The target was a phage gp6-like head-tail connector protein from Bacillales, possibly a single domain of it. Its site was a mostly helical surface, engaged by a 122-residue nanobody (VHH). All structures were modeled, and the effects on binding are estimates that have not been tested in the laboratory.

Target sequence: MSSLENVKLILDLFNCNETEEQLINLYLSRAANFVKNYCQIIDIPENLTSVIEDIAVIKYQLRGVEGIKSEGKGSLSESYIDSLPLDIIQQLDAHKDDRMVDIV

Starting nanobody: EVQLVESGGGVVQPGGSLRLSCAASGFTSTIDRMYWYRQAAGIERELIASIRRDGSTKYVDSVKGRFTISRDNSENTMYLQMNSLRAEDTGLYYCAAAGKTSGYFLPRPNYWGQGTLVTVSS

Folding the sequences together gives this model.
């Protein structure tokens, strides 16, 4: 299934309209760009697709909090990575380490 | 691991009713969400309904009001009550489940049954 369909399933979103799908695709694009920059890669390998989907879900779920008062002092200074669970960051770090052992 | 077995498929006339069952076994305590999918000949498999452990349900618009998904957590069984069946409801019906042991951070459907055939014909 596509990443759009996977995100919709995780978010329990049935019967999405075009506007909702476009928003999800925006979060997927942002997550993909973050992963490319963090892992220093051009093409997304298949084993990182689920990580990108998880990031998109997490950021999508946080979008409403931004308007309420994530301007509350700490949250406005957070970077993109600060809201990601450690498990996600560890998966990205593990991928970077696997690339470093490619010499063999 | 989790195993899913569907039953209750058969041949019915338009306007008829049918009840599908999906029995789950194995590490079922890790399952939060369960799903029904269907696949008509020559068409991609489509999601039709979901149910969470807390009993909350979702339906696609094409079956809303006609189909009822339910779940008995003590028996690890999910049901699909199908009423007012139409010819376009004909297809192979699959049970699916999202287990926490899928290797993903956020759960996705990773367990599937074999499918049970529903034929709606006059």
């Amino acid at each position: 299934m596509s990443s759009l369909e996977n995100v919709k399933l995780i978010l329990d979103l049935f019967n999405c309209n075009e506007t909702e799908e476009q928003l999800i695709n925006l979060y997927l694009s942002r997550a993909a760009n973050f992963v490319k920059n963090y892992c220093q890669i051009i093409d997304i390998p298949e084993n990182l697709t689920s990580v990108i989907e998880d990031i998109a879900v997490i950021k999508y779920q946080l979008r409403g909090v931004e308007g309420i008062k994530s301007e509350g002092k700490g949250s406005l200074s957070e970077s993109y990575i600060d809201s990601l669970p450690l498990d996600i960051i560890q998966q990205l770090d593990a991928h970077k380490d696997d690339r470093m052992v490619d010499i063999v | 691991e989790v195993q899913l077995v569907e039953s209750g498929g058969g041949v019915v006339q338009p306007g008829g009713s049918l009840r599908l069952s999906c029995a789950a076994s194995g590490f079922t305590s890790t399952i939060d969400r369960m799903y029904w999918y269907r696949q008509a000949a020559g068409i991609e498999r489509e999601l039709i309904a979901s149910i969470r452990r807390d009993g909350s349900t979702k339906y696609v618009d094409s079956v809303k009001g006609r189909f009822t998904i339910s779940r008995d957590n003590s028996e690890n069984t999910m049901y699909l009550q199908m009423n007012s069946l139409r010819a376009e409801d004909t297809g192979l019906y699959y049970c699916a489940a999202a287990g926490k042991t899928s290797g993903y951070f956020l759960p996705r459907p990773n367990y599937w049954g074999q499918g049970t055939l529903v034929t709606v014909s006059s």

Residues are numbered sequentially along each chain, not by an antibody scheme. One side of the site comprised target Leu9 and Ile10 and a loop bearing Asp12, Phe14 and Asn15, met chiefly by CDR1, CDR2 and nearby framework residues. The other side, covered by CDR3, mixed the acidic target residues Glu53, Asp54 and Asp87 with the nonpolar Val57, Ile58, Pro85 and Ile88. Each mutant was built on, and compared with, the best design so far, called the template.

## Mutant 1: R52N/R108L

R52N/R108L was predicted to be strongly unfavorable for binding the target. Binder Arg52 had formed a salt bridge with target Asp12, and binder Arg108 with target Glu53 and Asp54. The mutant could not be placed reliably on the target. Losing positive charge opposite these acids was a plausible cause, although the two mutations could not be separated.

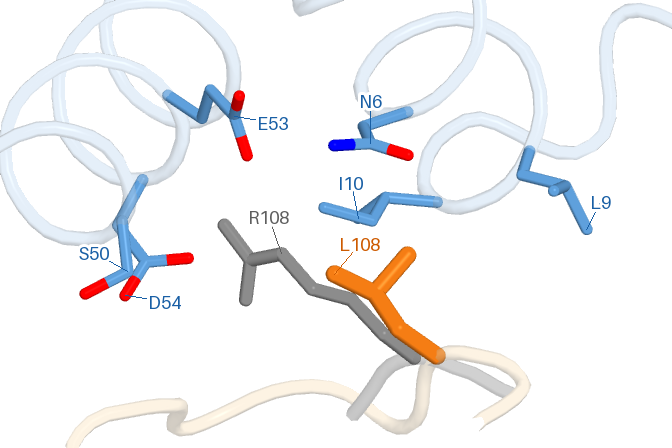
R108L near target Ile10, Ser50, Glu53 and Asp54, with the old side chain in gray, the new one in orange and target residues in blue. Here and below, any dashes link polar atoms that lie close in one sampled model; a bond that most other predictions lack is treated as absent in the text.

## Mutant 2: R108F

Set against the template, the R108F mutant showed far inferior predicted binding. Besides its salt bridges, binder Arg108 had rested against target Ile10 and donated a hydrogen bond to the backbone of target Ser50. Phenylalanine offers a nonpolar surface but neither charge nor a side-chain donor, which probably explains why no dependable complex emerged.

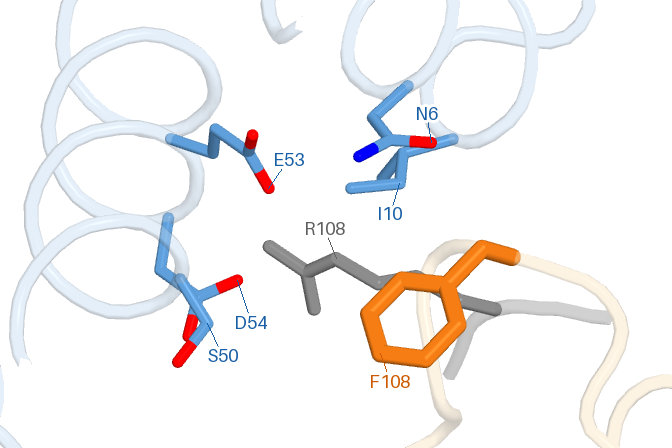
R108F laid onto the template's pose, beside target Ile10, Ser50, Glu53 and Asp54.

## Mutant 3: K58H/F105H/L106Y

The likely effect of K58H/F105H/L106Y was much weaker modeled binding. Binder Lys58 had contacted target Asp12 and Phe14, binder Phe105 had covered a patch including target Pro85 and Ile88, and binder Leu106 had met target Ile10, Asp54 and Val57. The mutant's placement was uncertain. More polar CDR3 side chains may have suited these largely nonpolar neighbors poorly.

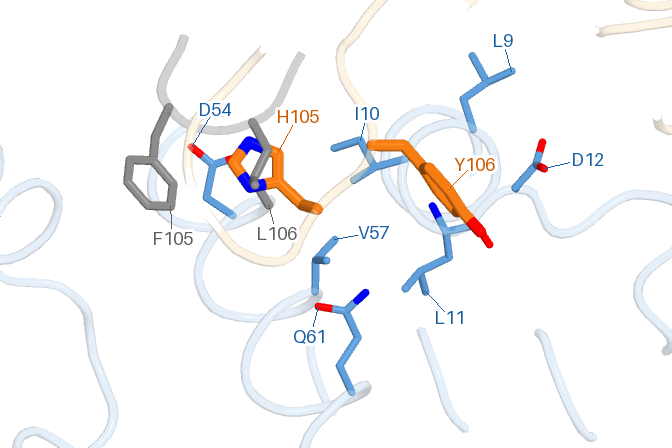
F105H and L106Y laid onto the template's pose, near target Ile10, Asp54, Val57 and Gln61.

## Mutant 4: K58N/Y104S/P109I

Relative to the template, K58N/Y104S/P109I made the nanobody a better predicted binder, and all three mutations were carried forward. Binder Asn58 kept the lysine's contacts with target Asp12 and Phe14, and binder Ile109 lay against target Leu9 as proline had. Binder Ser104 only grazed target Ser50, on which the tyrosine had rested.

Elsewhere, binder Tyr35 gained contact with target Phe14 and the backbone of binder Phe105 formed a hydrogen bond to target Asp54, while binder Arg52 lost its salt bridge. The benefit may therefore have come from adjustments across the interface.

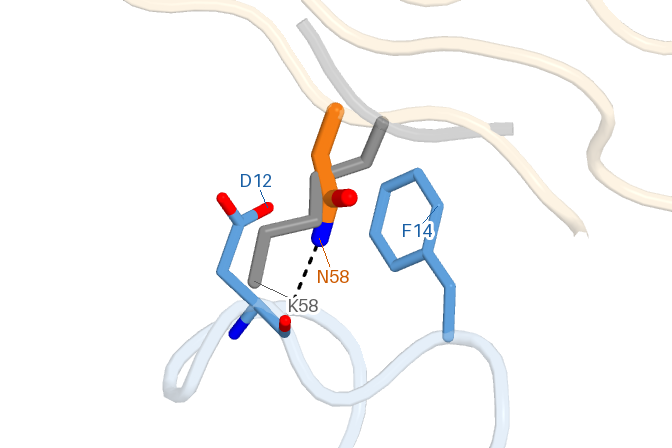
K58N beside target Asp12 and Phe14.

## Mutant 5: S50W/F105R/P107W

The computed affinity of S50W/F105R/P107W came out far behind the template's, with no credible binding mode. Binder Ser50 had hydrogen-bonded to target Asp12 and touched target Phe14, while binder Pro107 had just brushed target Ile10. Tryptophans may have crowded these positions, and arginine at binder position 105 would bring a charge to where phenylalanine had covered target Ile58, Pro85 and Ile88.

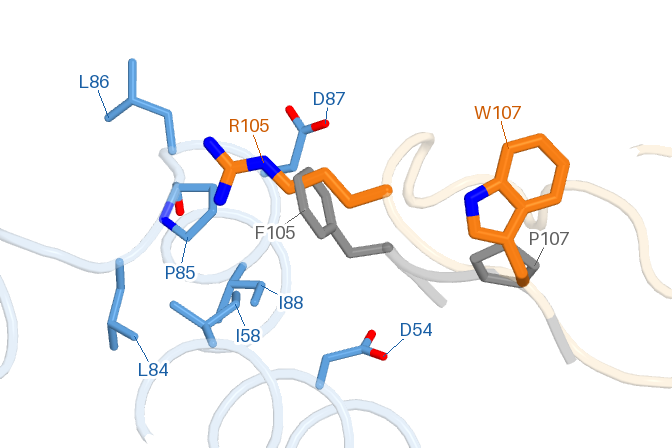
F105R and P107W laid onto the template's pose, near target Asp54, Ile58, Pro85 and Ile88.

## Mutant 6: N58R/F105I/R108N

For N58R/F105I/R108N, the binding prediction was strongly unfavorable. The mutations replaced the binder's asparagine at target Asp12, its ring over target Pro85 and Ile88, and its charge opposite target Glu53 and Asp54. The new contacts could not be established. Given the result for R108F, losing the arginine may have been sufficient.

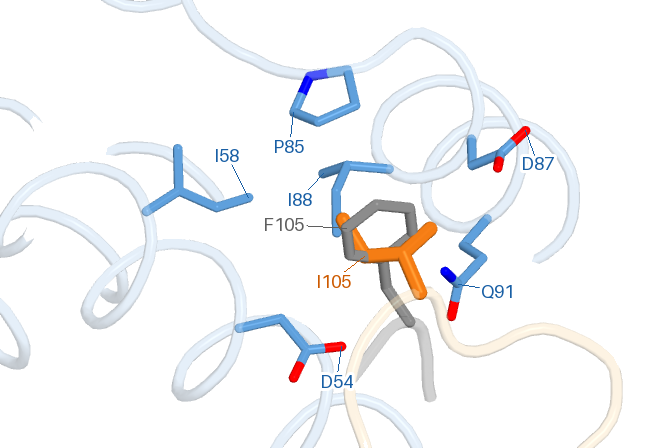
F105I among target Asp54, Ile58, Pro85, Asp87 and Ile88.

## Mutant 7: S104Y/F105S

Compared with the template, S104Y/F105S was essentially indistinguishable in predicted binding and was not adopted. Binder Ser105 retained only a glancing contact with target Asp54. However, binder Tyr104 took over the vacated patch of target Ile58, Pro85, Asp87 and Ile88, and made backbone hydrogen bonds to target Asp87 and Gln91. This apparent compensation suggested that the patch favored an aromatic ring, which either loop position could supply.

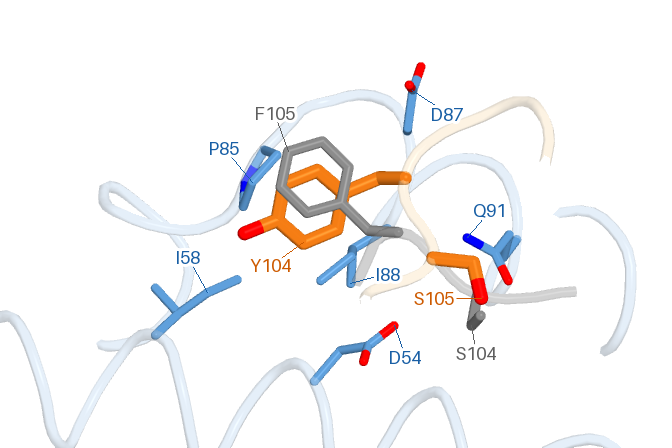
S104Y and F105S near target Ile58, Pro85, Asp87 and Ile88, with the template laid onto the new pose.

## Mutant 8: N58K

The expected effect of N58K was weaker binding. Both side chains hydrogen-bonded to the backbone of target Asp12 and lay against target Asp12 and Phe14, so their own contacts did not explain the difference. With lysine, binder Arg52 regained its salt bridge, but binder Tyr35 lost contact with target Phe14 and binder Ser50 lost its hydrogen bond to target Asp12. The shorter asparagine, which was retained, may have let these neighbors settle closer.

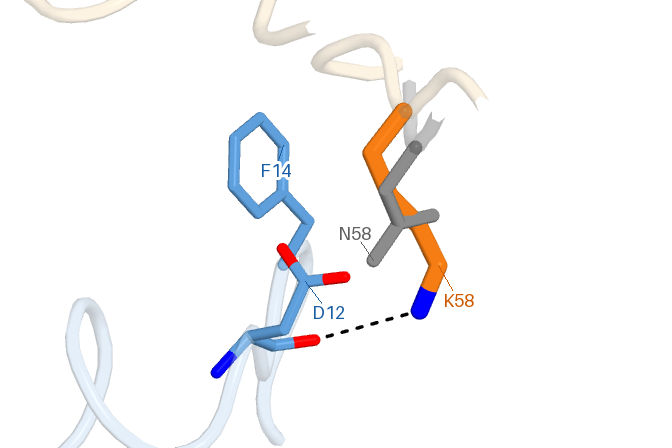
N58K beside target Asp12 and Phe14.

## Mutant 9: R33I/F105Y

R33I/F105Y yielded a better predicted binder than the template and replaced it. Binder Arg33 had hydrogen-bonded to the backbone of target Ile10. The isoleucine made no persistent contact, and binder Arg52 took up that bond instead. Binder Tyr105 preserved the phenylalanine's packing and its backbone hydrogen bond to target Asp54. A hydroxyl could suit the polar rim of this patch, but neither mutation could be credited alone.

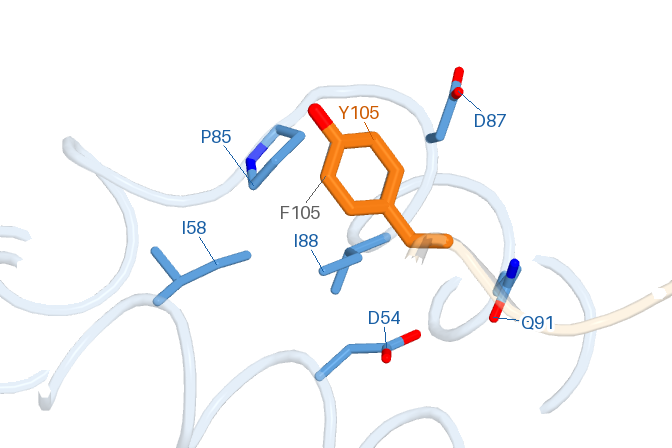
F105Y among target Asp54, Ile58, Pro85, Asp87, Ile88 and Gln91.

## Mutant 10: R52M

In predicted affinity, R52M fell far behind the template. Binder Arg52 had been donating a hydrogen bond to the backbone of target Ile10, and without it the nanobody found no well-defined position. Methionine is also long and flexible, so the missing charge and hydrogen-bond donors were the likelier cause.

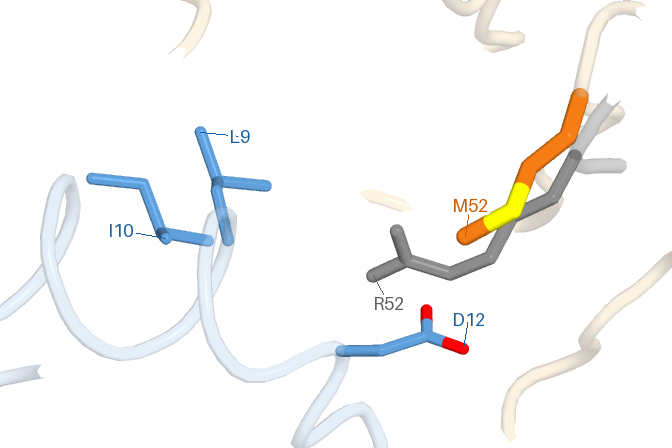
R52M near target Leu9, Ile10 and Asp12.

## Mutant 11: Y35D

Y35D was computed to be highly unfavorable for binding. The ring of binder Tyr35 had lain against target Leu9 and Phe14, and the mutant gave no trustworthy complex. Aspartate probably failed to cover these hydrophobic side chains, and it added negative charge facing an already acidic site.

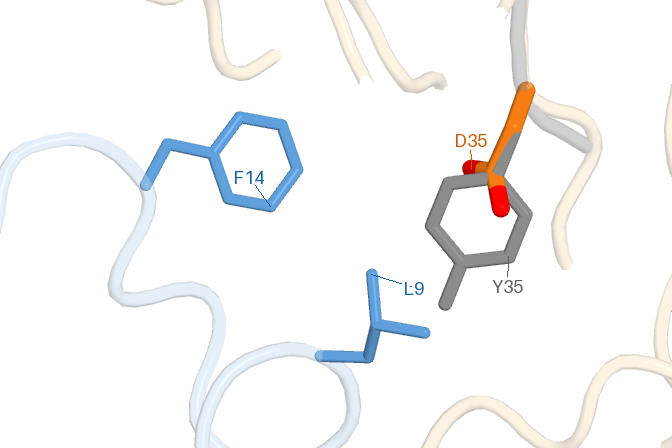
Y35D laid onto the template's pose, beside target Leu9 and Phe14.

## Mutant 12: Y105V/L106V

When Y105V/L106V was set against the template, its modeled binding proved far inferior. Binder Val105 still touched target Asp54, Asp87 and Ile88 but no longer reached Ile58 or Pro85, while binder Val106 kept the leucine's partners. Binder Leu47 also lost contact with target Leu9, and binder Gly103 lost a backbone hydrogen bond to target Ser50. The short, branched valines presumably filled the interface less completely.

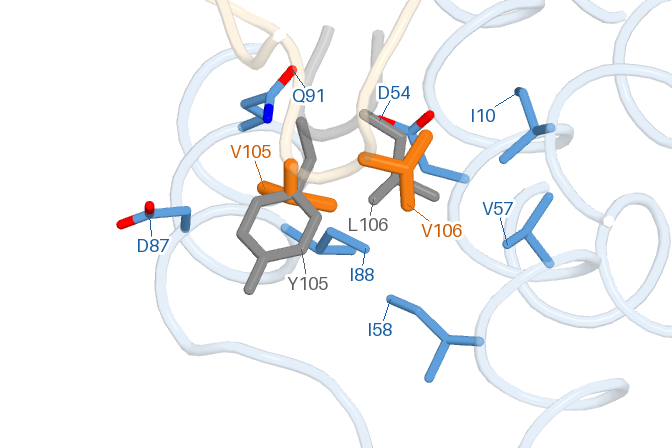
Y105V and L106V among target Ile10, Asp54, Val57, Ile58 and Ile88.

## Mutant 13: N58G/Y59F/Y105N

N58G/Y59F/Y105N was expected to make binding much weaker, and the mutant's orientation was unresolved. Glycine removed the binder side chain that had met target Asp12 and Phe14, and asparagine replaced the ring over target Pro85 and Ile88. Binder Tyr59 had bonded to target Asn15 through its backbone, which phenylalanine retains, so the other two mutations seemed the more probable causes.

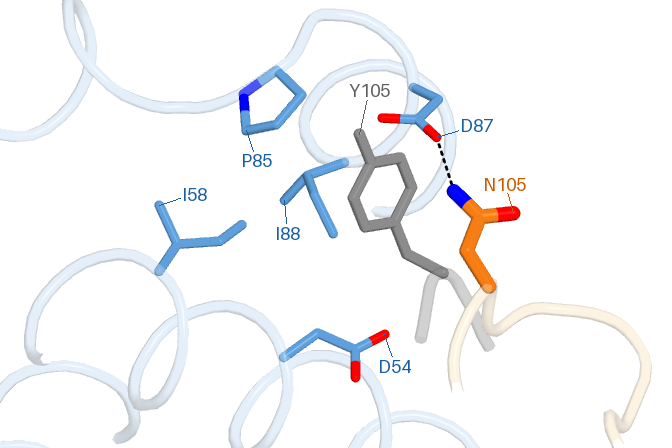
Y105N near target Asp54, Ile58, Pro85, Asp87 and Ile88.

## Mutant 14: L106Q/R108H

Relative to the template, L106Q/R108H made the nanobody a far poorer predicted binder, with no reliable fit to the target. Glutamine put a polar amide where binder Leu106 had met target Ile10 and Val57. Histidine, shorter than arginine and mostly neutral, was unlikely to sustain the salt bridges to target Glu53 and Asp54. Either change could have been responsible.

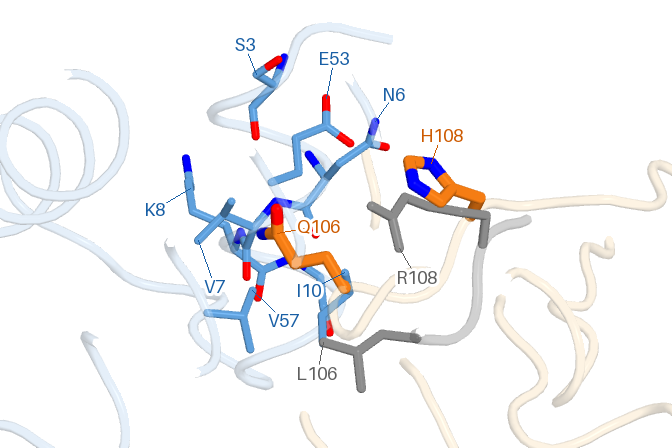
L106Q and R108H laid onto the template's pose, near target Asn6, Ile10, Glu53 and Val57.

## Mutant 15: L106F

The predicted affinity of L106F came out ahead of the template's, and the mutation was kept. Binder Phe106 retained the contacts with target Ile10, Asp54 and Val57, reached target Ile58 and added a backbone hydrogen bond to target Asp54. Binder Asn58 gained a further hydrogen bond to target Asp12, whereas binder Ser50 and Gly103 lost their hydrogen bonds to the target. Fuller coverage of the nonpolar surface by the larger ring probably helped outweigh those losses.

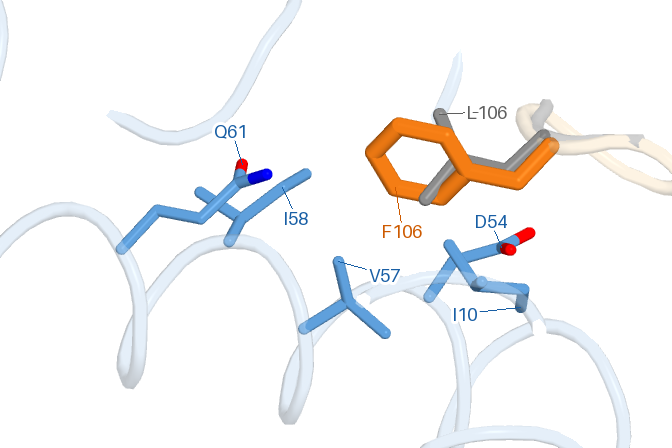
L106F among target Ile10, Asp54, Val57, Ile58 and Gln61.

## Mutant 16: N58K/Y105N/I109P

The modeled effect of N58K/Y105N/I109P on binding was strongly unfavorable, and no convincing complex was obtained. Lysine at binder position 58 had already fared worse than asparagine beside target Asp12 and Phe14. Here the binder also gave up its ring over target Pro85 and Ile88, and the isoleucine that had touched target Met1 and Leu9. The losses may have compounded.

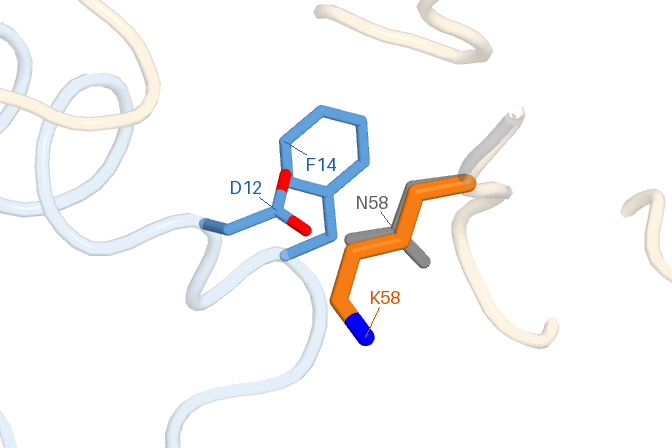
N58K laid onto the template's pose, beside target Asp12 and Phe14.

## Final design and target preferences

The best design was mutant 15, which carried R33I/K58N/Y104S/F105Y/L106F/P109I. It was predicted to bind far better than the starting nanobody, and its interface was modeled with confidence.

Final sequence: EVQLVESGGGVVQPGGSLRLSCAASGFTSTIDIMYWYRQAAGIERELIASIRRDGSTNYVDSVKGRFTISRDNSENTMYLQMNSLRAEDTGLYYCAAAGKTSGSYFPRINYWGQGTLVTVSS

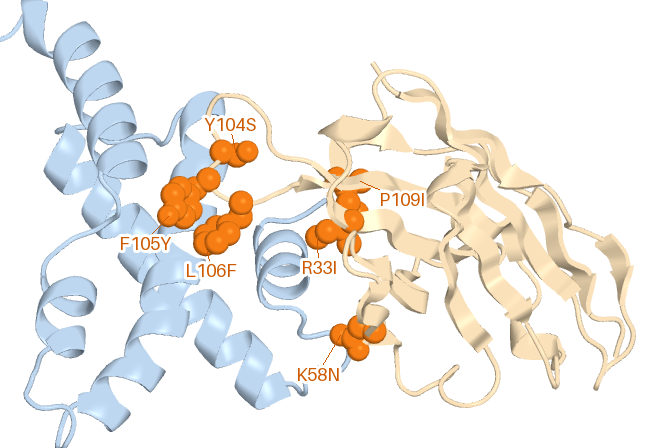
The whole final complex, with the target in pale blue, the binder in pale orange and side chains that differ from the start as orange spheres.

In CDR3, the predictions favored aromatic packing beside a positive charge. Binder Tyr105 covered target Ile58, Pro85 and Ile88, binder Phe106 covered target Ile10, Val57 and Ile58, and both made backbone hydrogen bonds to target Asp54. Binder Arg108 paired with target Glu53 and Asp54.

Across the site, they favored an aromatic residue at binder position 35 against target Leu9 and Phe14, and a compact polar asparagine at binder position 58 beside target Asp12. Arginine was preferred at binder position 52, where it again formed a salt bridge with target Asp12 in the final model. Binder Leu47 and Ile109 added nonpolar contact with target Leu9, and binder Tyr59 and Asp61 held target Asn15, though none was varied alone.

The predictions argued against replacing binder Arg52 or Arg108 with neutral side chains, placing an acid at position 35 or restoring lysine at position 58. On the less direct evidence of combined mutations, they also disfavored small or more polar residues at binder positions 105 and 106, except where a neighboring aromatic ring took over the patch left by residue 105.